# Mutating a nanobody against a polyhydroxyalkanoic acid system protein

The target is a polyhydroxyalkanoic acid system protein from a Planctomycetota bacterium: MAKVPLDGLRIEVPHAASSAEVAGRLEAFAQDMAQNKFREWGVSIVRHGETHLQLAGRRDGTHFDAEVRAEDRRAVVSLTGSIELSRLKLTLAGGVQGVRRRVEDELAATLREHLA

The starting nanobody, numbered sequentially along its chain: QVQLQESGGGLVQAGGSLRLSCAASGSTSSINLMGWYRQAPGKQRELVAHSTSSGLAAYADSVKGRFTISRDNAKNTVYLQMNSLKPEDTAVYYCNAENLFKVLTPEEYWGQGTQVTVSS

Predicted structure:
Amino acid sequence: MAKVPLDGLRIEVPHAASSAEVAGRLEAFAQDMAQNKFREWGVSIVRHGETHLQLAGRRDGTHFDAEVRAEDRRAVVSLTGSIELSRLKLTLAGGVQGVRRRVEDELAATLREHLA
Amino acid sequence: QVQLQESGGGLVQAGGSLRLSCAASGSTSSINLMGWYRQAPGKQRELVAHSTSSGLAAYADSVKGRFTISRDNAKNTVYLQMNSLKPEDTAVYYCNAENLFKVLTPEEYWGQGTQVTVSS
């Protein structure tokens, strides 16, 4: 098994709603994911004020912490943690930087879909 | 949903060959990694071989040179040709399909498994 760090990954996605509305949408989406696709991860979701979320989860050797800030014209997600995957999968995904780019791309696509 | 249908397992003498097949059906457009894991009694499940939809393949060291994975993308089917089989290859073989690039929302599927038994 190998580990890929998530530290330093940061995604910015534009939005046209209020920051409080965006944070609410993202909180609802995170709660849905925690109850369904991520049920095994024990996802915690904490909202700080109207515009800031903290998320954390763990499954096996993989764990993450995410800070979500809903700013005036964009949502910003910052990640830490690590992904555990086989060395074969790491190679096929293009190494550490390949996996990190995929996480960034997947997260950005997900946020755009839910903020559109 | 994706369903995986395995075939080709059985009993074979040491030194013999078997070919496993696994066909994926359903909503398969996002599946880009298919392959095989195996689990012997009392052991952890281990990777045997993977193949991407583009034809890149990787093998466990214990099977390199003896096993060959191949794909038929039009049929969403992966094959494992197992040559020079040894008693140590005895296990339940599981087909696995996943989207390699779905890290945040994991998408993976498993077959029911097919028994391969290699007698000495």

The structures and outcomes here are all computed predictions, with no binding measurements behind them.

1. Imagine a binder that differs from the template, our best design so far, only by L33W. How would its affinity compare? It is predicted to be lower. The mutation swaps a leucine in the binder's CDR1 for a much bulkier tryptophan. Neither version settles into a reliable pose on the target, so there are no contacts to explain the drop. The starting sequence remains the template.

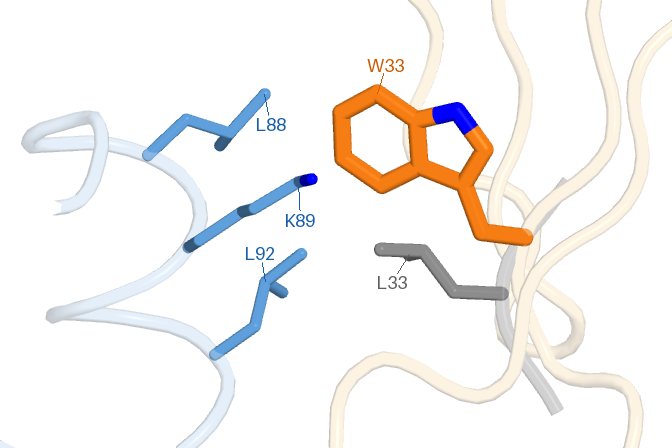
L33W near the target's Leu88, Lys89 and Leu92, with the old side chain in gray, the new one in orange and target residues in blue. In every panel, a dashed line is a polar contact in that particular model; a bond that most other predictions lack is treated as absent in the text.

2. Can F101Y be regarded as beneficial for engaging the target? No, the prediction finds it inconsequential. Tyrosine adds a hydroxyl to the aromatic ring at this CDR3 position, but the binder's placement is uncertain with either residue. The template keeps Phe101.

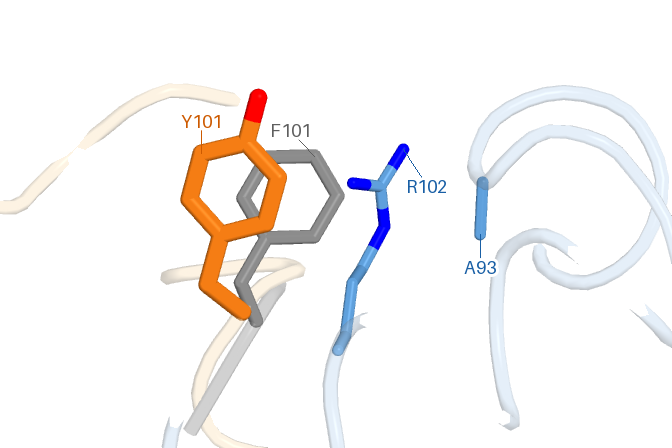
F101Y with the target's Ala93 and Arg102.

3. Is the L56V variant a stronger or weaker binder than the template? Neither, as it is predicted to be about on par. The shorter valine in CDR2 rests against the target's helical Leu92, whereas the template has no dependable pose to compare it with. That hydrophobic contact brings no clear advantage, and the mutation is not kept.

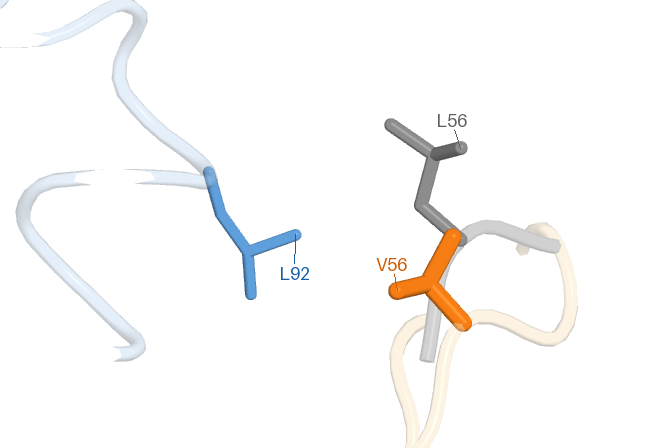
L56V with the target's Leu92.

4. What does E98D+T105V do to the strength of the complex? Nothing notable, according to the prediction. Both mutations are in CDR3: one shortens an acidic side chain, and the other replaces a hydroxyl with a methyl group. With no trustworthy pose before or after, this says little about what either position needs. The template is unchanged.

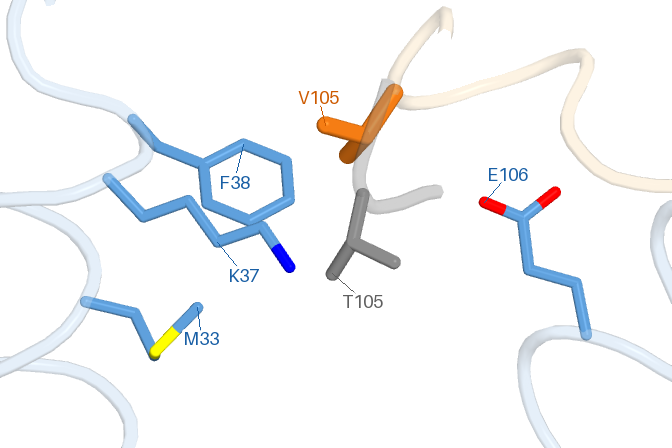
T105V with the target's Met33, Lys37, Phe38 and Glu106.

5. Suppose the template takes on F101S+L104T. How would its affinity compare? It is predicted to be higher. Two hydrophobic CDR3 residues become small and polar, and a binder that had no settled pose now has one. Ser101 only grazes the target's Arg102 and Glu106. Thr104 packs against the target's helix at Val103 and Glu106, and hydrogen bonds to Glu106 through both backbone and side chain. Threonine plausibly suits this spot because it offers a methyl to the valine and a hydroxyl to the acid, though the two mutations cannot be credited separately. The pair becomes the new template.

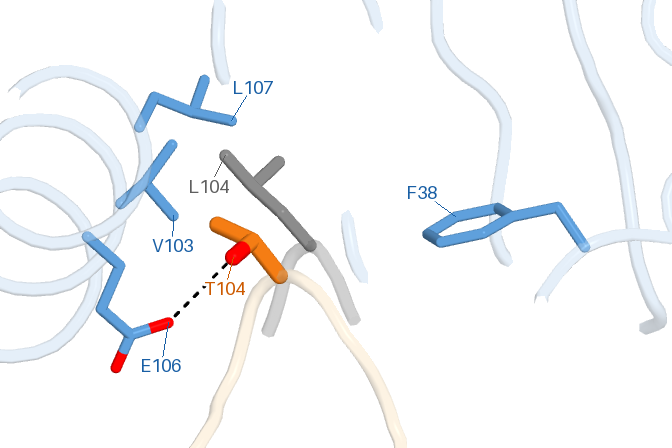
L104T with the target's Phe38, Val103, Glu106 and Leu107.

6. Does A57T+K102S help the binder engage the target? No, it is predicted to make little difference. In CDR2, Thr57 brushes the target's Leu88 just as alanine does. In CDR3, Ser102 forms a hydrogen bond to the target's Glu106, which the lysine only skims. The new bond may simply offset the loss of a positive charge near that acid. Neither mutation is carried forward.

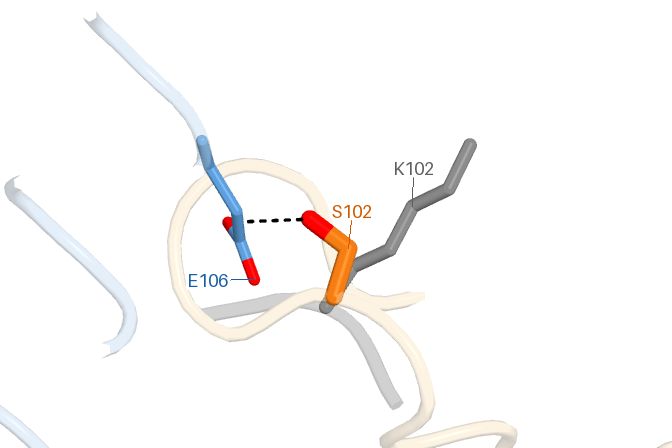
K102S with the target's Glu106.

7. Is V103Y+E108D a stronger or weaker binder than the template? Weaker, by prediction. The binder's Val103, in CDR3, packs against the target's Arg102 and makes a backbone hydrogen bond to Glu106. Tyrosine keeps these, reaches the target's Leu85, Lys89, Ala93 and Val99, and hydrogen bonds to the Lys89 backbone. But the shorter Asp108 gives up the salt bridge that the binder's Glu108 makes with Arg59, on a target strand. Some contacts appear elsewhere, while the binder's Leu33 and Ala58 lose their packing on the target's Lys89 and Leu88. The lost salt bridge or the tyrosine's bulk may outweigh the added contact, and the template stays.

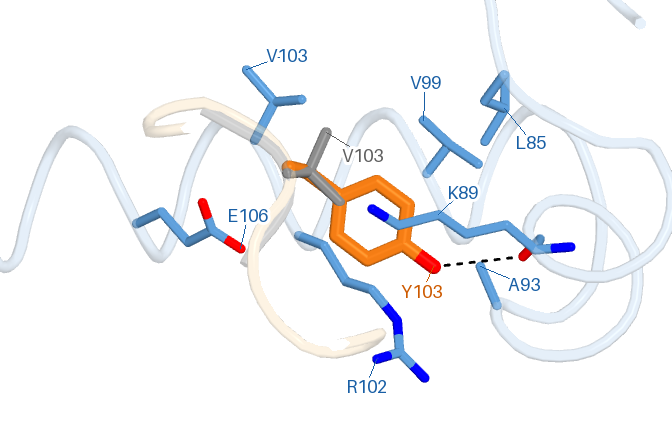
V103Y with the target's Leu85, Lys89, Ala93, Val99, Arg102, Val103 and Glu106.

8. What does A58F do to the strength of the complex? It is predicted to weaken it greatly. Ala58, in CDR2, packs against the target's Leu88, and with phenylalanine in its place the binder has no reliable pose. A likely reading is that the ring does not fit the way this particular template sits on the target. Ala58 stays.

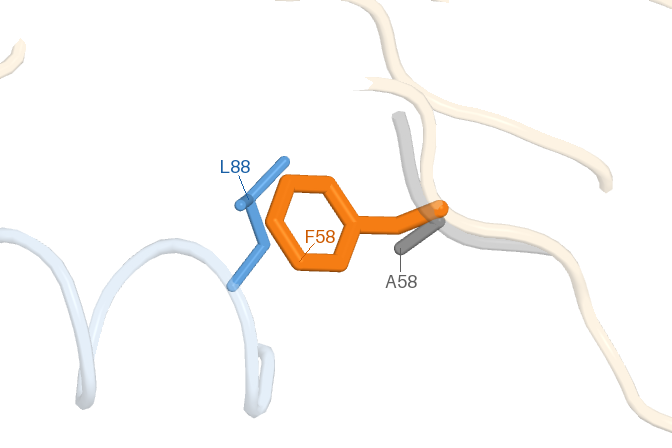
A58F beside the target's Leu88, with the variant laid onto the earlier design's pose.

9. Imagine the template with H50Y+E107D. How would its affinity compare? It is expected to be lower. His50, in CDR2, hydrogen bonds to the target's loop residue Ser86 and packs against Leu88. Tyr50 lies against Leu88 and Leu92 but lacks that bond, while the binder's CDR3 position 107 makes no lasting contact as either acid. The pose shifts: the binder's Glu98 takes over bonding to Ser86, and its Leu33 and Leu47 find the target's Leu92 and Leu88. However, the salt bridge from the binder's Glu108 to Arg59 breaks, and packing by its Leu33 on Lys89 and Ala58 on Leu88 is lost. Histidine may help hold the original alignment, so the template looks better with it and is retained.

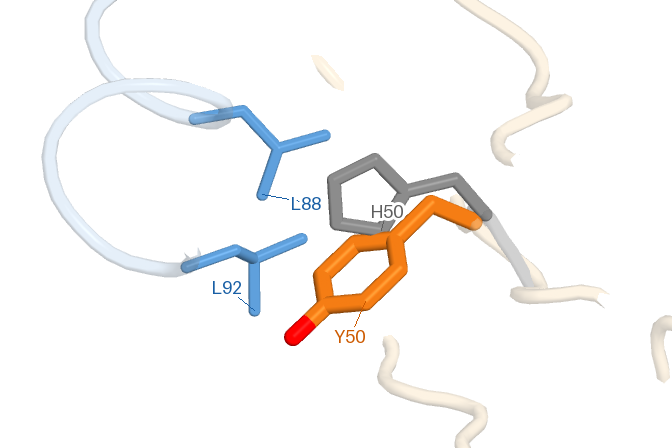
H50Y with the target's Leu88 and Leu92, with the old binder laid onto the new pose.

10. Can H50L+A57Y be regarded as beneficial? No, it is predicted to be very detrimental, and the pose becomes uncertain. Leucine cannot make the hydrogen bond from the binder's His50 to the target's Ser86, and tyrosine adds bulk where Ala57 only just meets the target's Leu88. Either CDR2 change could be responsible, although both variants lacking His50 have now fared worse. The pair is dropped.

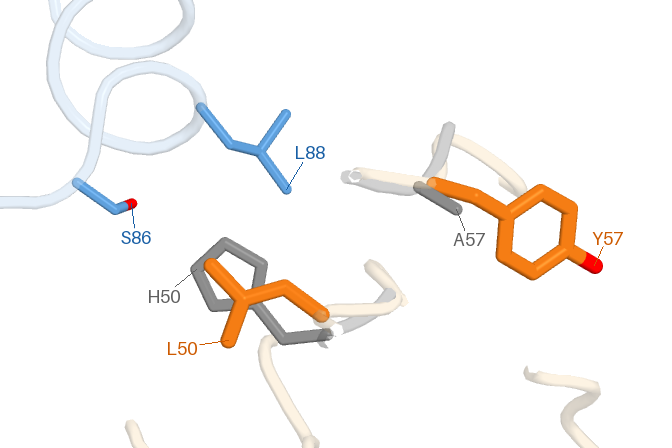
H50L+A57Y with the target's Ser86 and Leu88, with the variant laid onto the earlier design's pose.

11. Is E98Y+T105V stronger or weaker than the template? It is predicted to be much weaker, with no dependable pose. In the template's CDR3, Glu98 forms a salt bridge with the target's Lys89, and Thr105 packs against the target loop at Lys37 and Phe38. Valine is close to threonine in shape, whereas tyrosine removes a charge and adds a ring, making position 98 the likelier culprit. Round 4 cannot clear T105V, since that comparison had no pose to lose. The template stands.

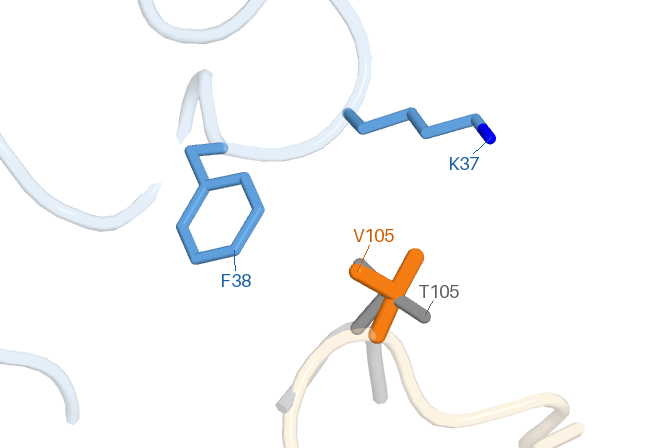
T105V with the target's Lys37 and Phe38.

12. What does L33F+P106I do to the complex? It weakens it sharply in the prediction, leaving the binder's placement unresolved. Leu33 in CDR1 had been packing against the target's Leu88 and Lys89. Pro106 has no persistent target contact, but its rigid ring may help shape CDR3. Together with round 1, this suggests that aromatic bulk is unwelcome at position 33, though the proline's loss could contribute. Neither mutation is kept.

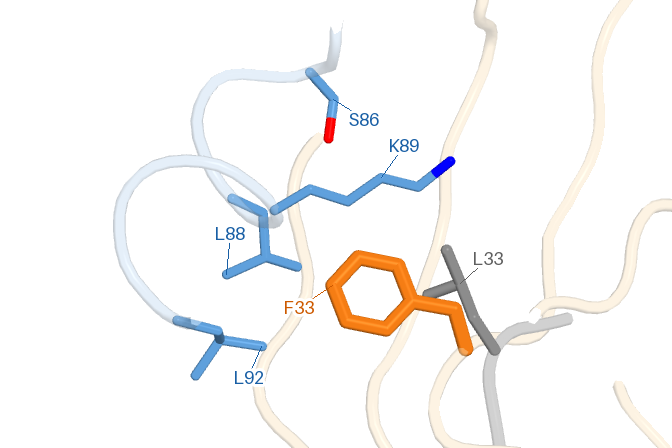
L33F with the target's Ser86, Leu88, Lys89 and Leu92.

13. Picture a version differing only by T105S+P106N. How would its affinity compare? It is predicted to be far lower, and no reliable pose remains. Serine lacks the methyl group of the binder's Thr105, which rests against the target's Lys37 and Phe38, and asparagine frees the backbone that proline restrains. Less packing, a looser CDR3 or both could account for the result. The template does not change.

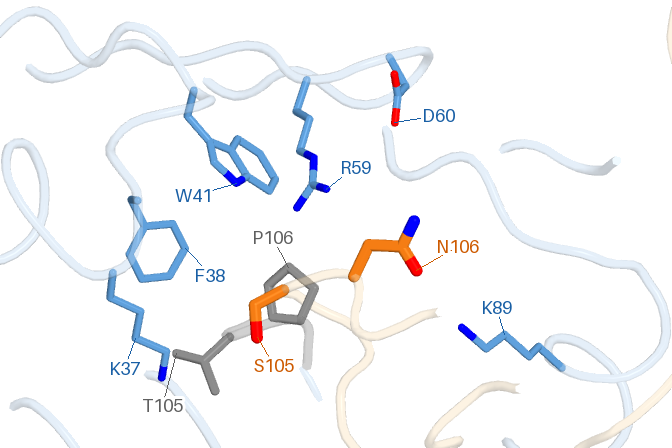
T105S+P106N with the target's Lys37, Phe38, Trp41, Arg59, Asp60 and Lys89.

14. Can L100F be regarded as beneficial for engaging the target? Yes, and the predicted benefit is large. Leu100, in CDR3, packs only against the target's Lys89, while phenylalanine spans Leu85, Lys89 and Leu92. The broad ring seems well matched to a greasy surface made of leucines and the lysine's hydrocarbon stem. The binder's Leu33 also reaches the target's Leu92, and its framework Arg45 gains a salt bridge with the target's Asp60, albeit close to the like-charged Arg59. This single mutation earns the credit and joins the template.

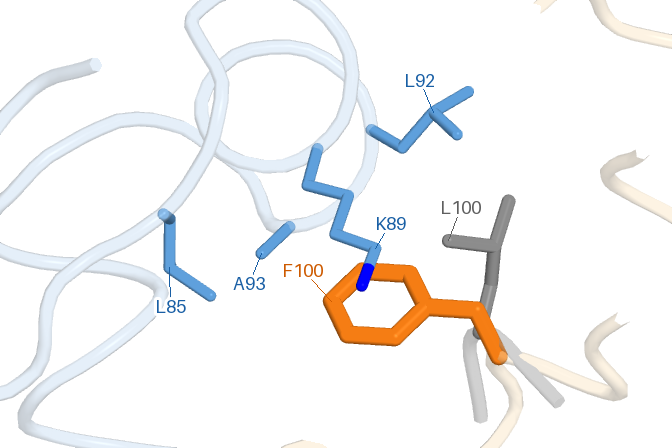
L100F with the target's Leu85, Lys89, Leu92 and Ala93.

15. Is A57P+P106I a stronger or weaker binder than the template? Weaker, the prediction says. Pro57 loses alanine's light touch on the target's Leu88. Ile106 packs against the target's Phe38 and Trp41, where proline only grazes Lys37, and nearby CDR3 residues gain contacts too. Yet the binder's Leu33 comes off the target's Leu88 and Leu92, its Phe100 comes off Leu85, and its Glu108 approaches the like-charged Glu40. Moving a proline out of one loop and into another may trade good packing for less useful contacts. The template is kept.

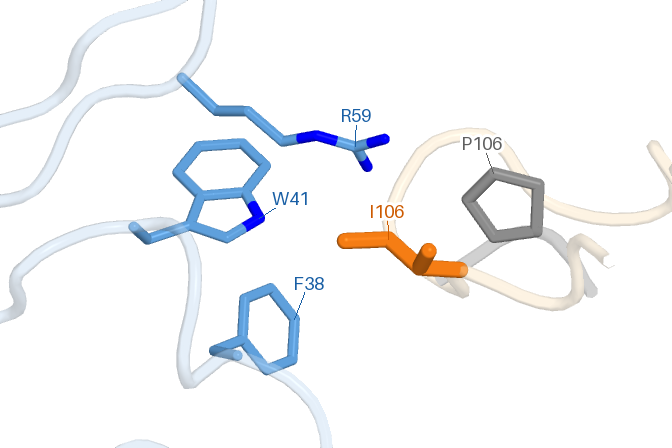
P106I with the target's Phe38, Trp41 and Arg59.

16. What does A58F+F100W do to the strength of the complex? It is predicted to strengthen it. The binder's Ala58 by now only brushes the target's Leu88, while Phe58 packs against Met1, Ser86 and Arg87. The binder's Trp100 holds the target's Lys89 and Leu92 but no longer Leu85. The binder's Arg45 adds a salt bridge to Glu40 and its Pro106 a backbone hydrogen bond to Lys37, while its Leu33 leaves Leu88 and Leu92 and its His50 leaves Leu88. A58F did badly in round 8, so an aromatic at position 100 may seat the binder in a way that makes room for it. The gain belongs to the pair, which becomes the template.

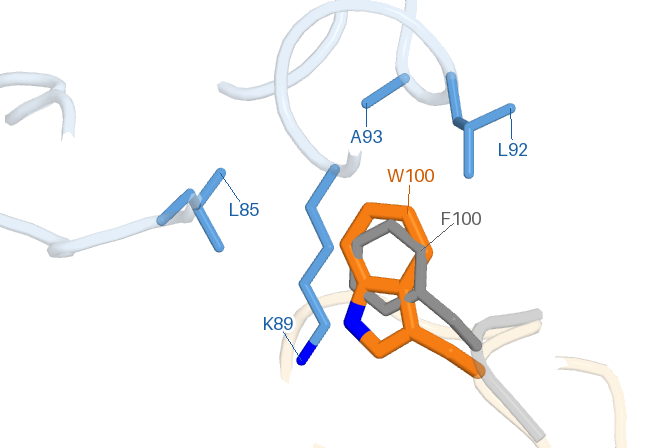
F100W with the target's Leu85, Lys89, Leu92 and Ala93.

17. Imagine changing the template only by W100M. How would its affinity compare? It is predicted to be far lower. Methionine keeps the contact with the target's Lys89 but loses Leu92. The binder's Leu33 and Thr52 pick up the target's Leu88 and Leu92, while its framework Leu47 loses Met1. Like leucine before it, methionine seems unable to cover this surface as an aromatic ring does. Trp100 stays.

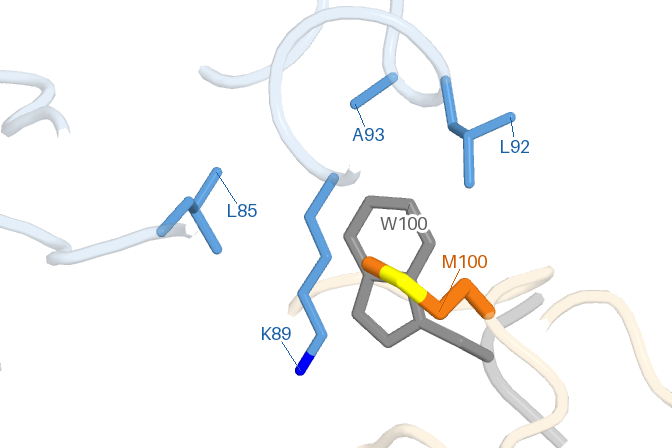
W100M with the target's Leu85, Lys89, Leu92 and Ala93.

The best design overall comes from round 16 and carries A58F+L100W+F101S+L104T. It is predicted to bind far better than the starting nanobody, through a confidently modelled interface: QVQLQESGGGLVQAGGSLRLSCAASGSTSSINLMGWYRQAPGKQRELVAHSTSSGLAFYADSVKGRFTISRDNAKNTVYLQMNSLKPEDTAVYYCNAENWSKVTTPEEYWGQGTQVTVSS

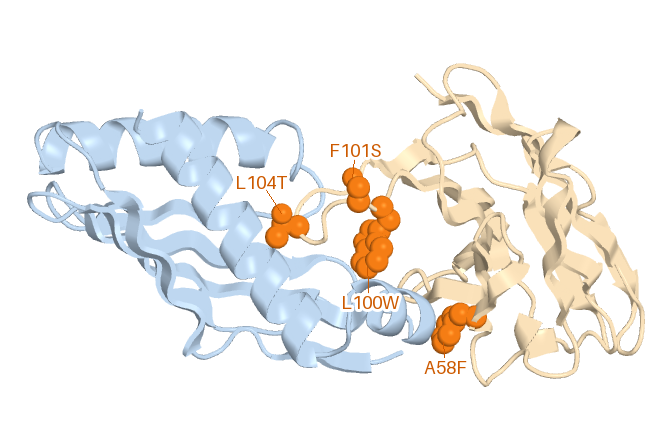
The whole final complex, with the target in pale blue, the binder in pale orange and side chains that differ from the start as orange spheres.

So what does this target want? The predictions most clearly favor an aromatic residue at binder position 100, lying across the target's Lys89 and Leu92. Around it they favor the binder's Leu33 against Lys89, an acidic Glu98 paired with that lysine, and His50 hydrogen bonded to the target's Ser86. The binder's Leu56 covers Leu88, and its Phe58 and Leu47 meet Met1, although Phe58 is favored only in the company of Trp100.

At the target's Arg102, Val103 and Glu106, the predictions favor compact CDR3 residues: Ser101 and Val103 alongside a Thr104 that both packs and hydrogen bonds. The binder's Thr105 and Pro106 then meet the target's Phe38 and Lys37. Complementary charges complete the modelled interface, with the binder's Glu108 reaching Arg59 and its Arg45 pairing with Glu40 and Asp60.

The predictions disfavor leucine or methionine at binder position 100 and aromatic bulk at 33. Variants that replace His50 or Pro106, remove the charge at 98 or shorten Glu108 also fare worse, though always with a second mutation present. Extra contacts are a poor guide on their own, since several variants gain them while losing established ones and end up with lower predicted affinity.